# Tuning a minibinder against a PepSY domain-containing protein

The target is a PepSY domain-containing protein from Hyphomicrobiales.

Target sequence: MARTSLQTAPADLQLICANAAAGTAKVDSSKVLPTSSRQLDATSYSVDLDAGGRKFNCVVDASGSVKSVQPAA

Starting binder: MKRKYILITKKGNTFEMPDAFESEEEFLENLDDFIEVLKKELSEEEVEEVYEFFKEKAEEVPHDVLAGLILIIFSELFGDGWEKIRIEE

Every structure and binding outcome here is a model's prediction, not a laboratory measurement.

## 1. R3E and A67T

With R3E and A67T, the binder scores below the starting design. Its R3 lies against target P10 and forms a salt bridge with target D12. Glutamate keeps neither contact, plausibly because it shares D12's negative charge. Binder D19 and D64 also lose backbone hydrogen bonds, while position 67 grazes target A11 either way.

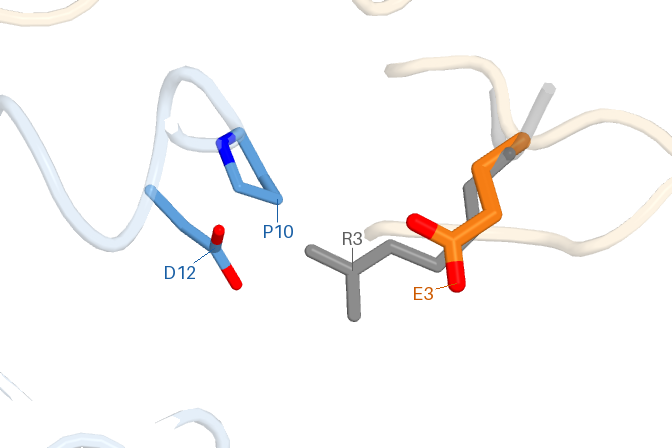
R3E near target P10 and D12, with the old side chain gray, the new one orange and target residues blue. These views use one predicted model apiece and draw its polar contacts as dashes; the text goes by what most predictions agree on, which may be fewer bonds.

## 2. R3K, K57R, I72L and R86E

Together, R3K, K57R, I72L and R86E are predicted to weaken binding. The salt bridge to target D12 disappears and binder E86 puts a negative charge near that aspartate, a likely penalty. Binder L72 keeps target L15 but loses A18 and P34. R57 still meets target L33, whereas binder V61 lets go of L33 and T35.

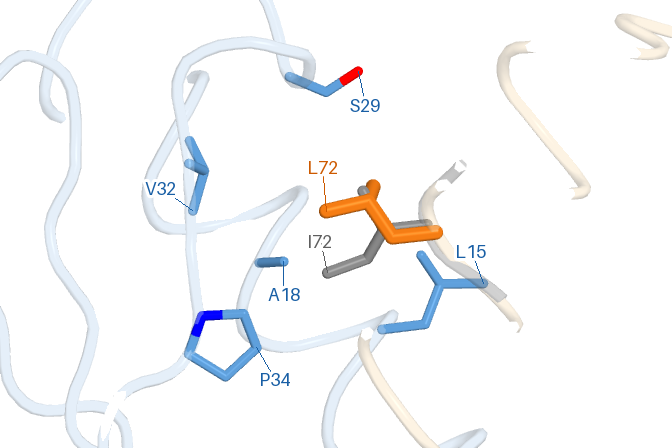
I72L with target L15, A18, S29, V32 and P34.

## 3. V61A and L71A

The V61A and L71A pair is predicted to be deleterious. Binder position 61 loses target L33 and T35, and position 71, formerly nestled against target A11, D12 and L15, only brushes A11 and L15. Alanine is probably too short to cover these patches.

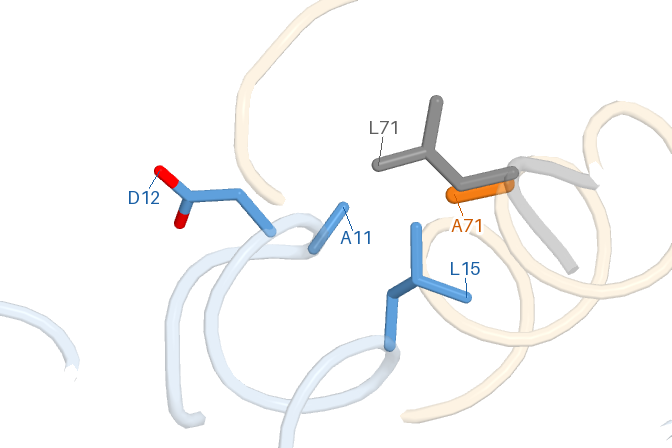
L71A beside target A11, D12 and L15.

## 4. E16R and E76V

E16R with E76V is predicted to strengthen binding, and this mutant becomes the working design. In the binder's third helix, E76 touches target S30, while valine rests against both S29 and S30, perhaps more easily without a charge to keep hydrated. Binder position 16 has no lasting target contact before or after, but could contribute indirectly.

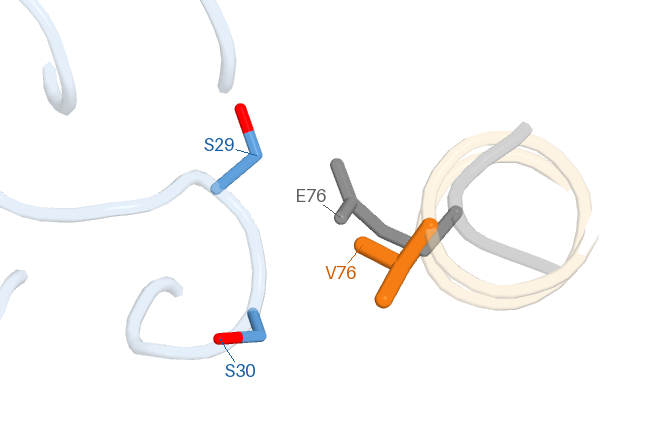
E76V next to target S29 and S30.

## 5. D19M, D64K, V65Q and L71N

The mutant carrying D19M, D64K, V65Q and L71N scores far below the working design. The model cannot place it reliably, so only the old contacts offer clues. Binder V65 and L71 cover target P34 and L15, respectively, and polar amides probably suit those nonpolar surfaces poorly.

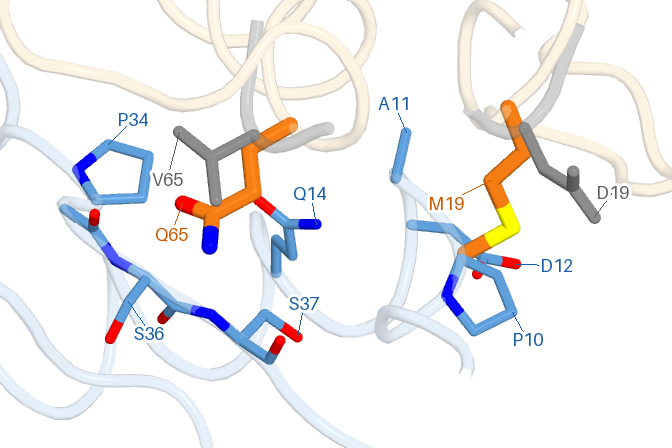
V65Q and D19M overlaid on the working design's pose, near target P10 to D12 and P34 to S37.

## 6. K57R, V61T, L69V and I72L

Combining K57R, V61T, L69V and I72L is predicted to diminish binding sharply. Each change looks mild, yet no dependable complex emerges. Binder K57, V61 and L69 all touch target L33, so reshaping them at once may spoil a shared pocket.

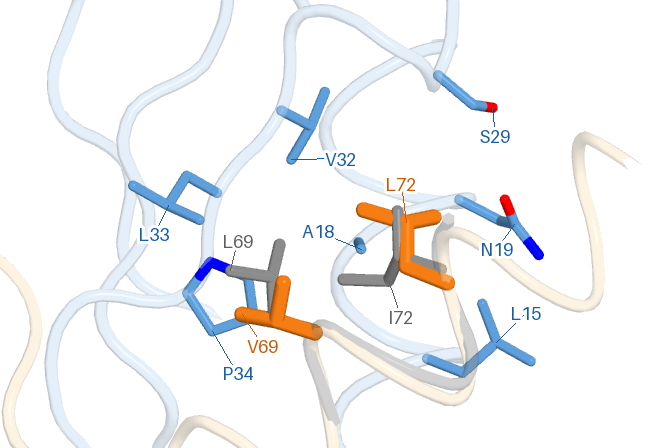
I72L and L69V among target residues including L15, A18, L33 and P34.

## 7. K57W and G68I

K57W and G68I make the design much less likely to bind, by the model, and leave its placement uncertain. Binder G68, in the third helix, skims target A11 and Q14. Having no side chain may let it sit close where isoleucine would clash, though a bulky tryptophan by target L33 could also interfere.

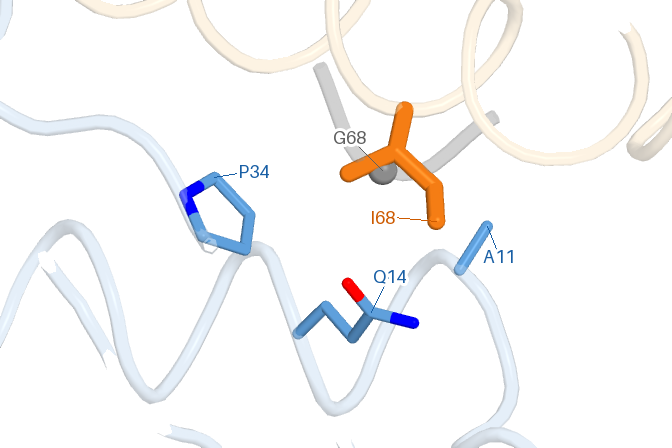
G68I with target A11, Q14 and P34.

## 8. D19Y, D64A, A67K and L71Y

As a set, D19Y, D64A, A67K and L71Y are predicted to be strongly deleterious, with no clear binding mode. Binder D19, A67 and L71 all border target A11. Larger side chains may overcrowd the space around that small residue.

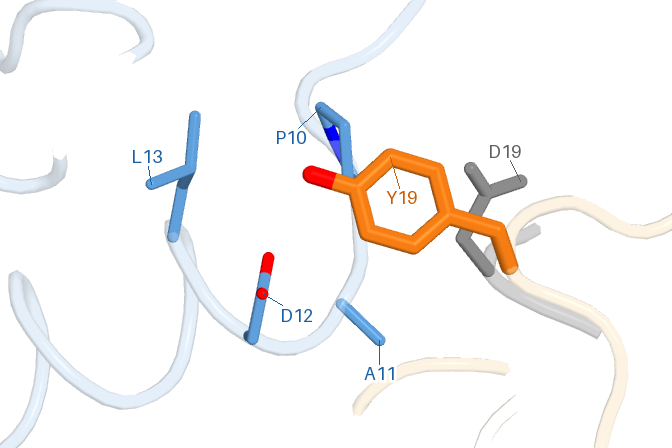
D19Y superimposed on the working design's pose, beside target P10, A11, D12 and L13.

## 9. F54L, K55V, V61L and I72L

F54L, K55V, V61L and I72L are predicted to boost binding, and all are carried into the working design. Binder L61 retains target L33 and T35 with a larger hydrophobic side chain. L72 keeps target L15 and A18 and trades P34 for V32, while binder V65 loses target Q14.

Positions 54 and 55, in the binder's second helix, stay out of regular contact. No single change can take the credit, and I72L also appears in the lower-scoring mutants 2 and 6.

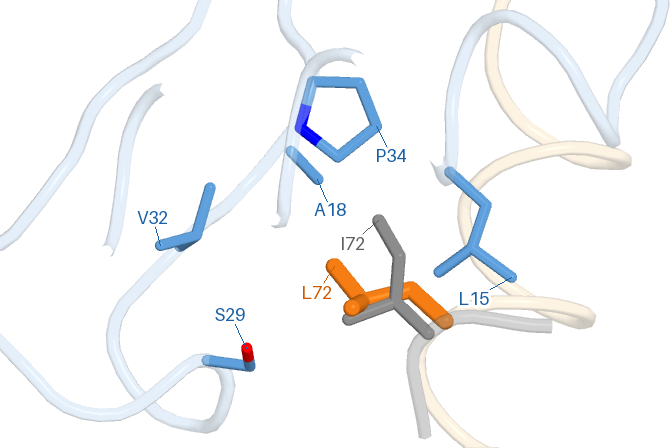
I72L amid target L15, A18, S29, V32 and P34.

## 10. A20V, K57D, D64H and L72K

Adding A20V, K57D, D64H and L72K is predicted to weaken binding greatly, and the model settles on no trustworthy arrangement. One suspect is the charge at binder position 72, where leucine sits among the target's nonpolar L15, A18 and V32. Aspartate at 57 also lacks lysine's long carbon chain for leaning on target L33.

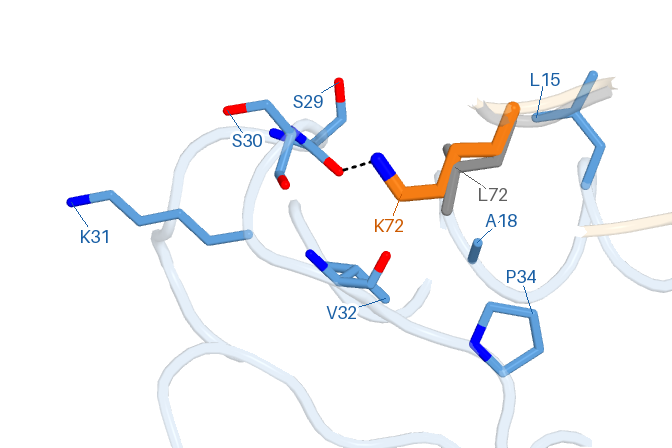
L72K with target residues including L15, A18 and V32.

## 11. D19L, A20K, K57R and L71V

With D19L, A20K, K57R and L71V, the binder scores far below the working design and cannot be positioned with confidence. Its D19 makes a backbone hydrogen bond to target A11, and A20 lightly touches target L6 and T8. New side chains might shift this loop, while the shorter V71 may reach target L15 less well.

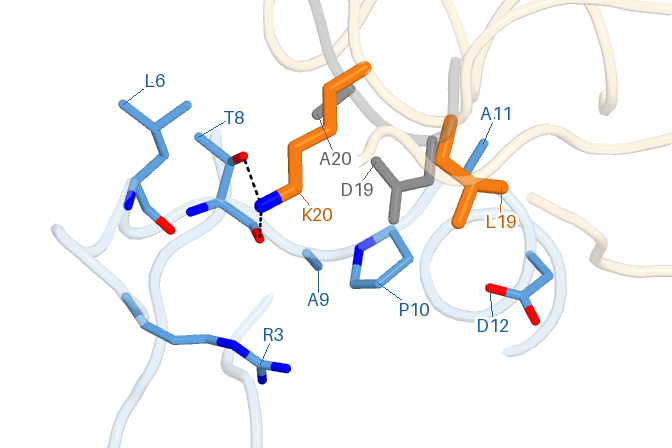
D19L and A20K near target R3, L6 and T8 to D12.

## 12. V65E and V76F

V65E plus V76F is predicted to be highly deleterious, leaving the bound geometry unresolved. Binder V65 fits against target P34, T35 and S36, where glutamate could end up with its charge partly buried. Phenylalanine may also be too large beside target S29 and S30.

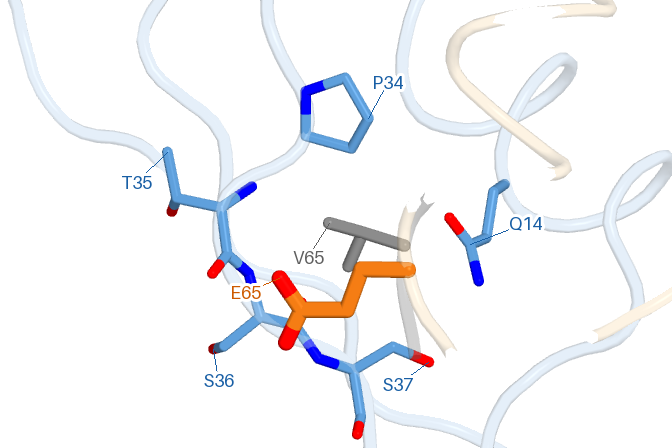
V65E laid over the working design's pose, with target Q14 and P34 to S37.

## 13. N30S and E59K

By the model, N30S and E59K make binding far less likely. These positions, in the binder's first and second helices, have no persistent target contact in either form. Binder R3 even picks up target P10, and Y5 gains a hydrogen bond to the backbone of target A11. The contacts do not explain this result.

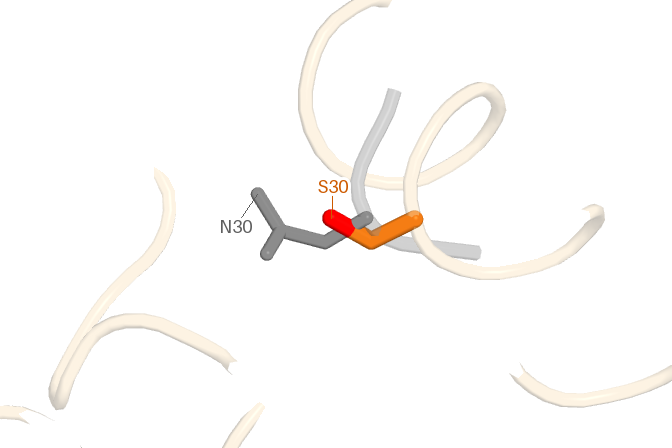
N30S, with no target residue near enough to draw.

## 14. D19R, V65S, A67Q and L69A

The combination of D19R, V65S, A67Q and L69A is predicted to diminish binding severely, with no reliable fit. Shrinking binder V65 and L69 would remove nonpolar surface from the target's L33 to S36 stretch. Arginine and glutamine might meanwhile crowd target A11.

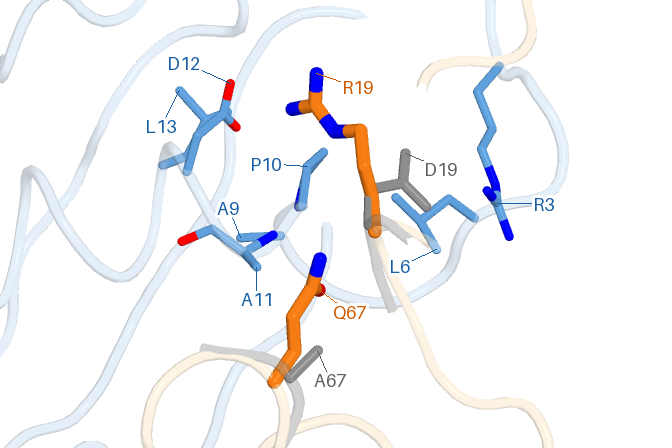
D19R and A67Q placed on the working design's pose, near target residues including A9 to L13.

## 15. P62N and V65Y

The P62N and V65Y mutant scores far below the working design, and its position on the target is unclear. Tyrosine may not fit valine's space against target P34 to S36. Binder P62 only glances off target T35, but losing proline could loosen the loop before the third helix.

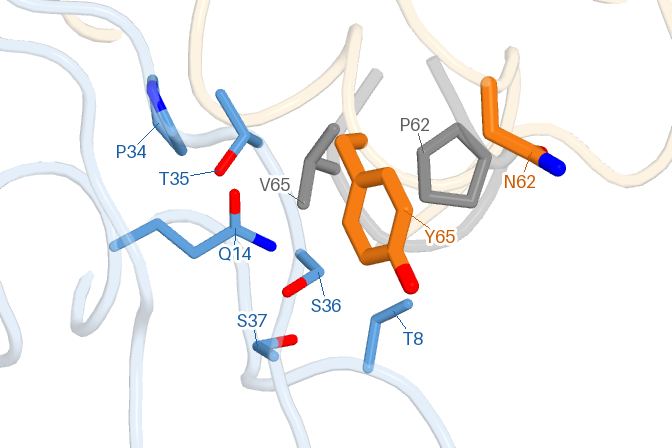
V65Y and P62N with target T8, Q14 and P34 to S37.

## 16. Y5R, K57I, P62L and G68V

Y5R, K57I, P62L and G68V are predicted to weaken binding markedly, yielding no convincing complex. Binder Y5 rests on target A11 and D12 and hydrogen bonds to D12's backbone and side chain. Arginine complements the charge but may miss that geometry, and valine adds bulk at the close approach of binder G68.

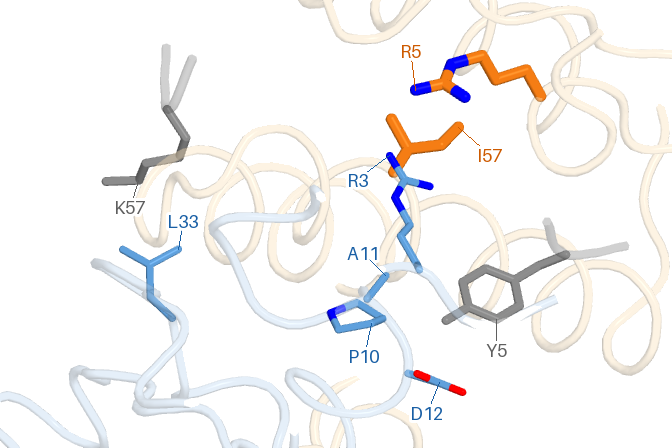
Y5R and K57I mapped onto the working design's pose, with target R3, P10 to D12 and L33.

## 17. A67I and G68N

Introducing A67I and G68N is predicted to be strongly deleterious, and the model is unsure where the binder sits. Both original residues are small and just reach target A11. Larger ones probably hold the third helix away from the target.

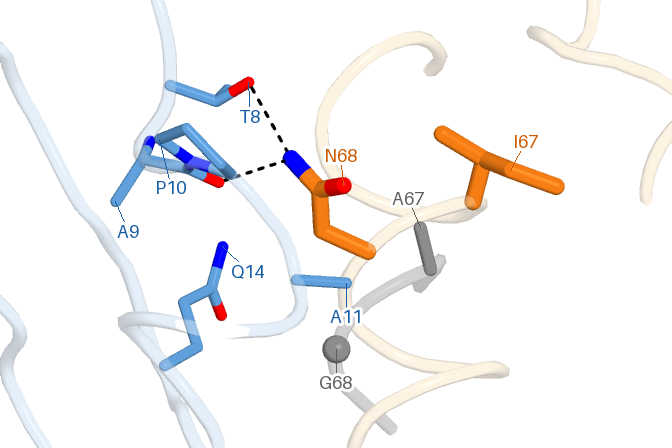
G68N and A67I beside target T8 to A11 and Q14.

## The final design

The best design is mutant 9, which carries E16R, F54L, K55V, V61L, I72L and E76V. It scores far above the starting design, and its interface is predicted with confidence.

Final binder: MKRKYILITKKGNTFRMPDAFESEEEFLENLDDFIEVLKKELSEEEVEEVYEFLVEKAEELPHDVLAGLILLIFSVLFGDGWEKIRIEE

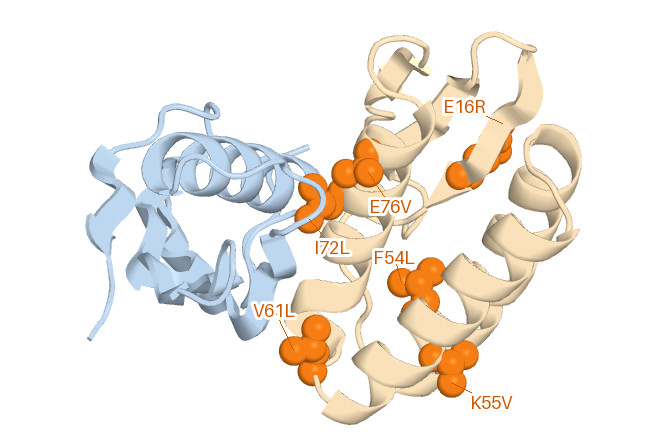
The final complex, with the target pale blue, the binder pale orange and side chains that differ from the start as orange spheres.

## What this target wants

The predictions favor a nonpolar face on the binder's third helix. V65 and L69 cover the target's L33 to S36 strand, L71 and L72 meet the target helix around L15, and V76 reaches target S29 and S30. Binder K57 and L61 help enclose target L33.

Hydrogen bonds complete the modelled interface: binder Y5 to target D12, the D19 backbone to target A11, and the D64 backbone to target T8 and Q14. Small residues at binder positions 67 and 68 appear to leave room for target A11.

The predictions argue against adding bulk at 67 or 68, replacing V65 with polar or large residues, trimming L69 or L71, putting a charge at 72, or bringing acidic side chains near target D12. Because every mutant combines changes, each of these preferences remains an inference.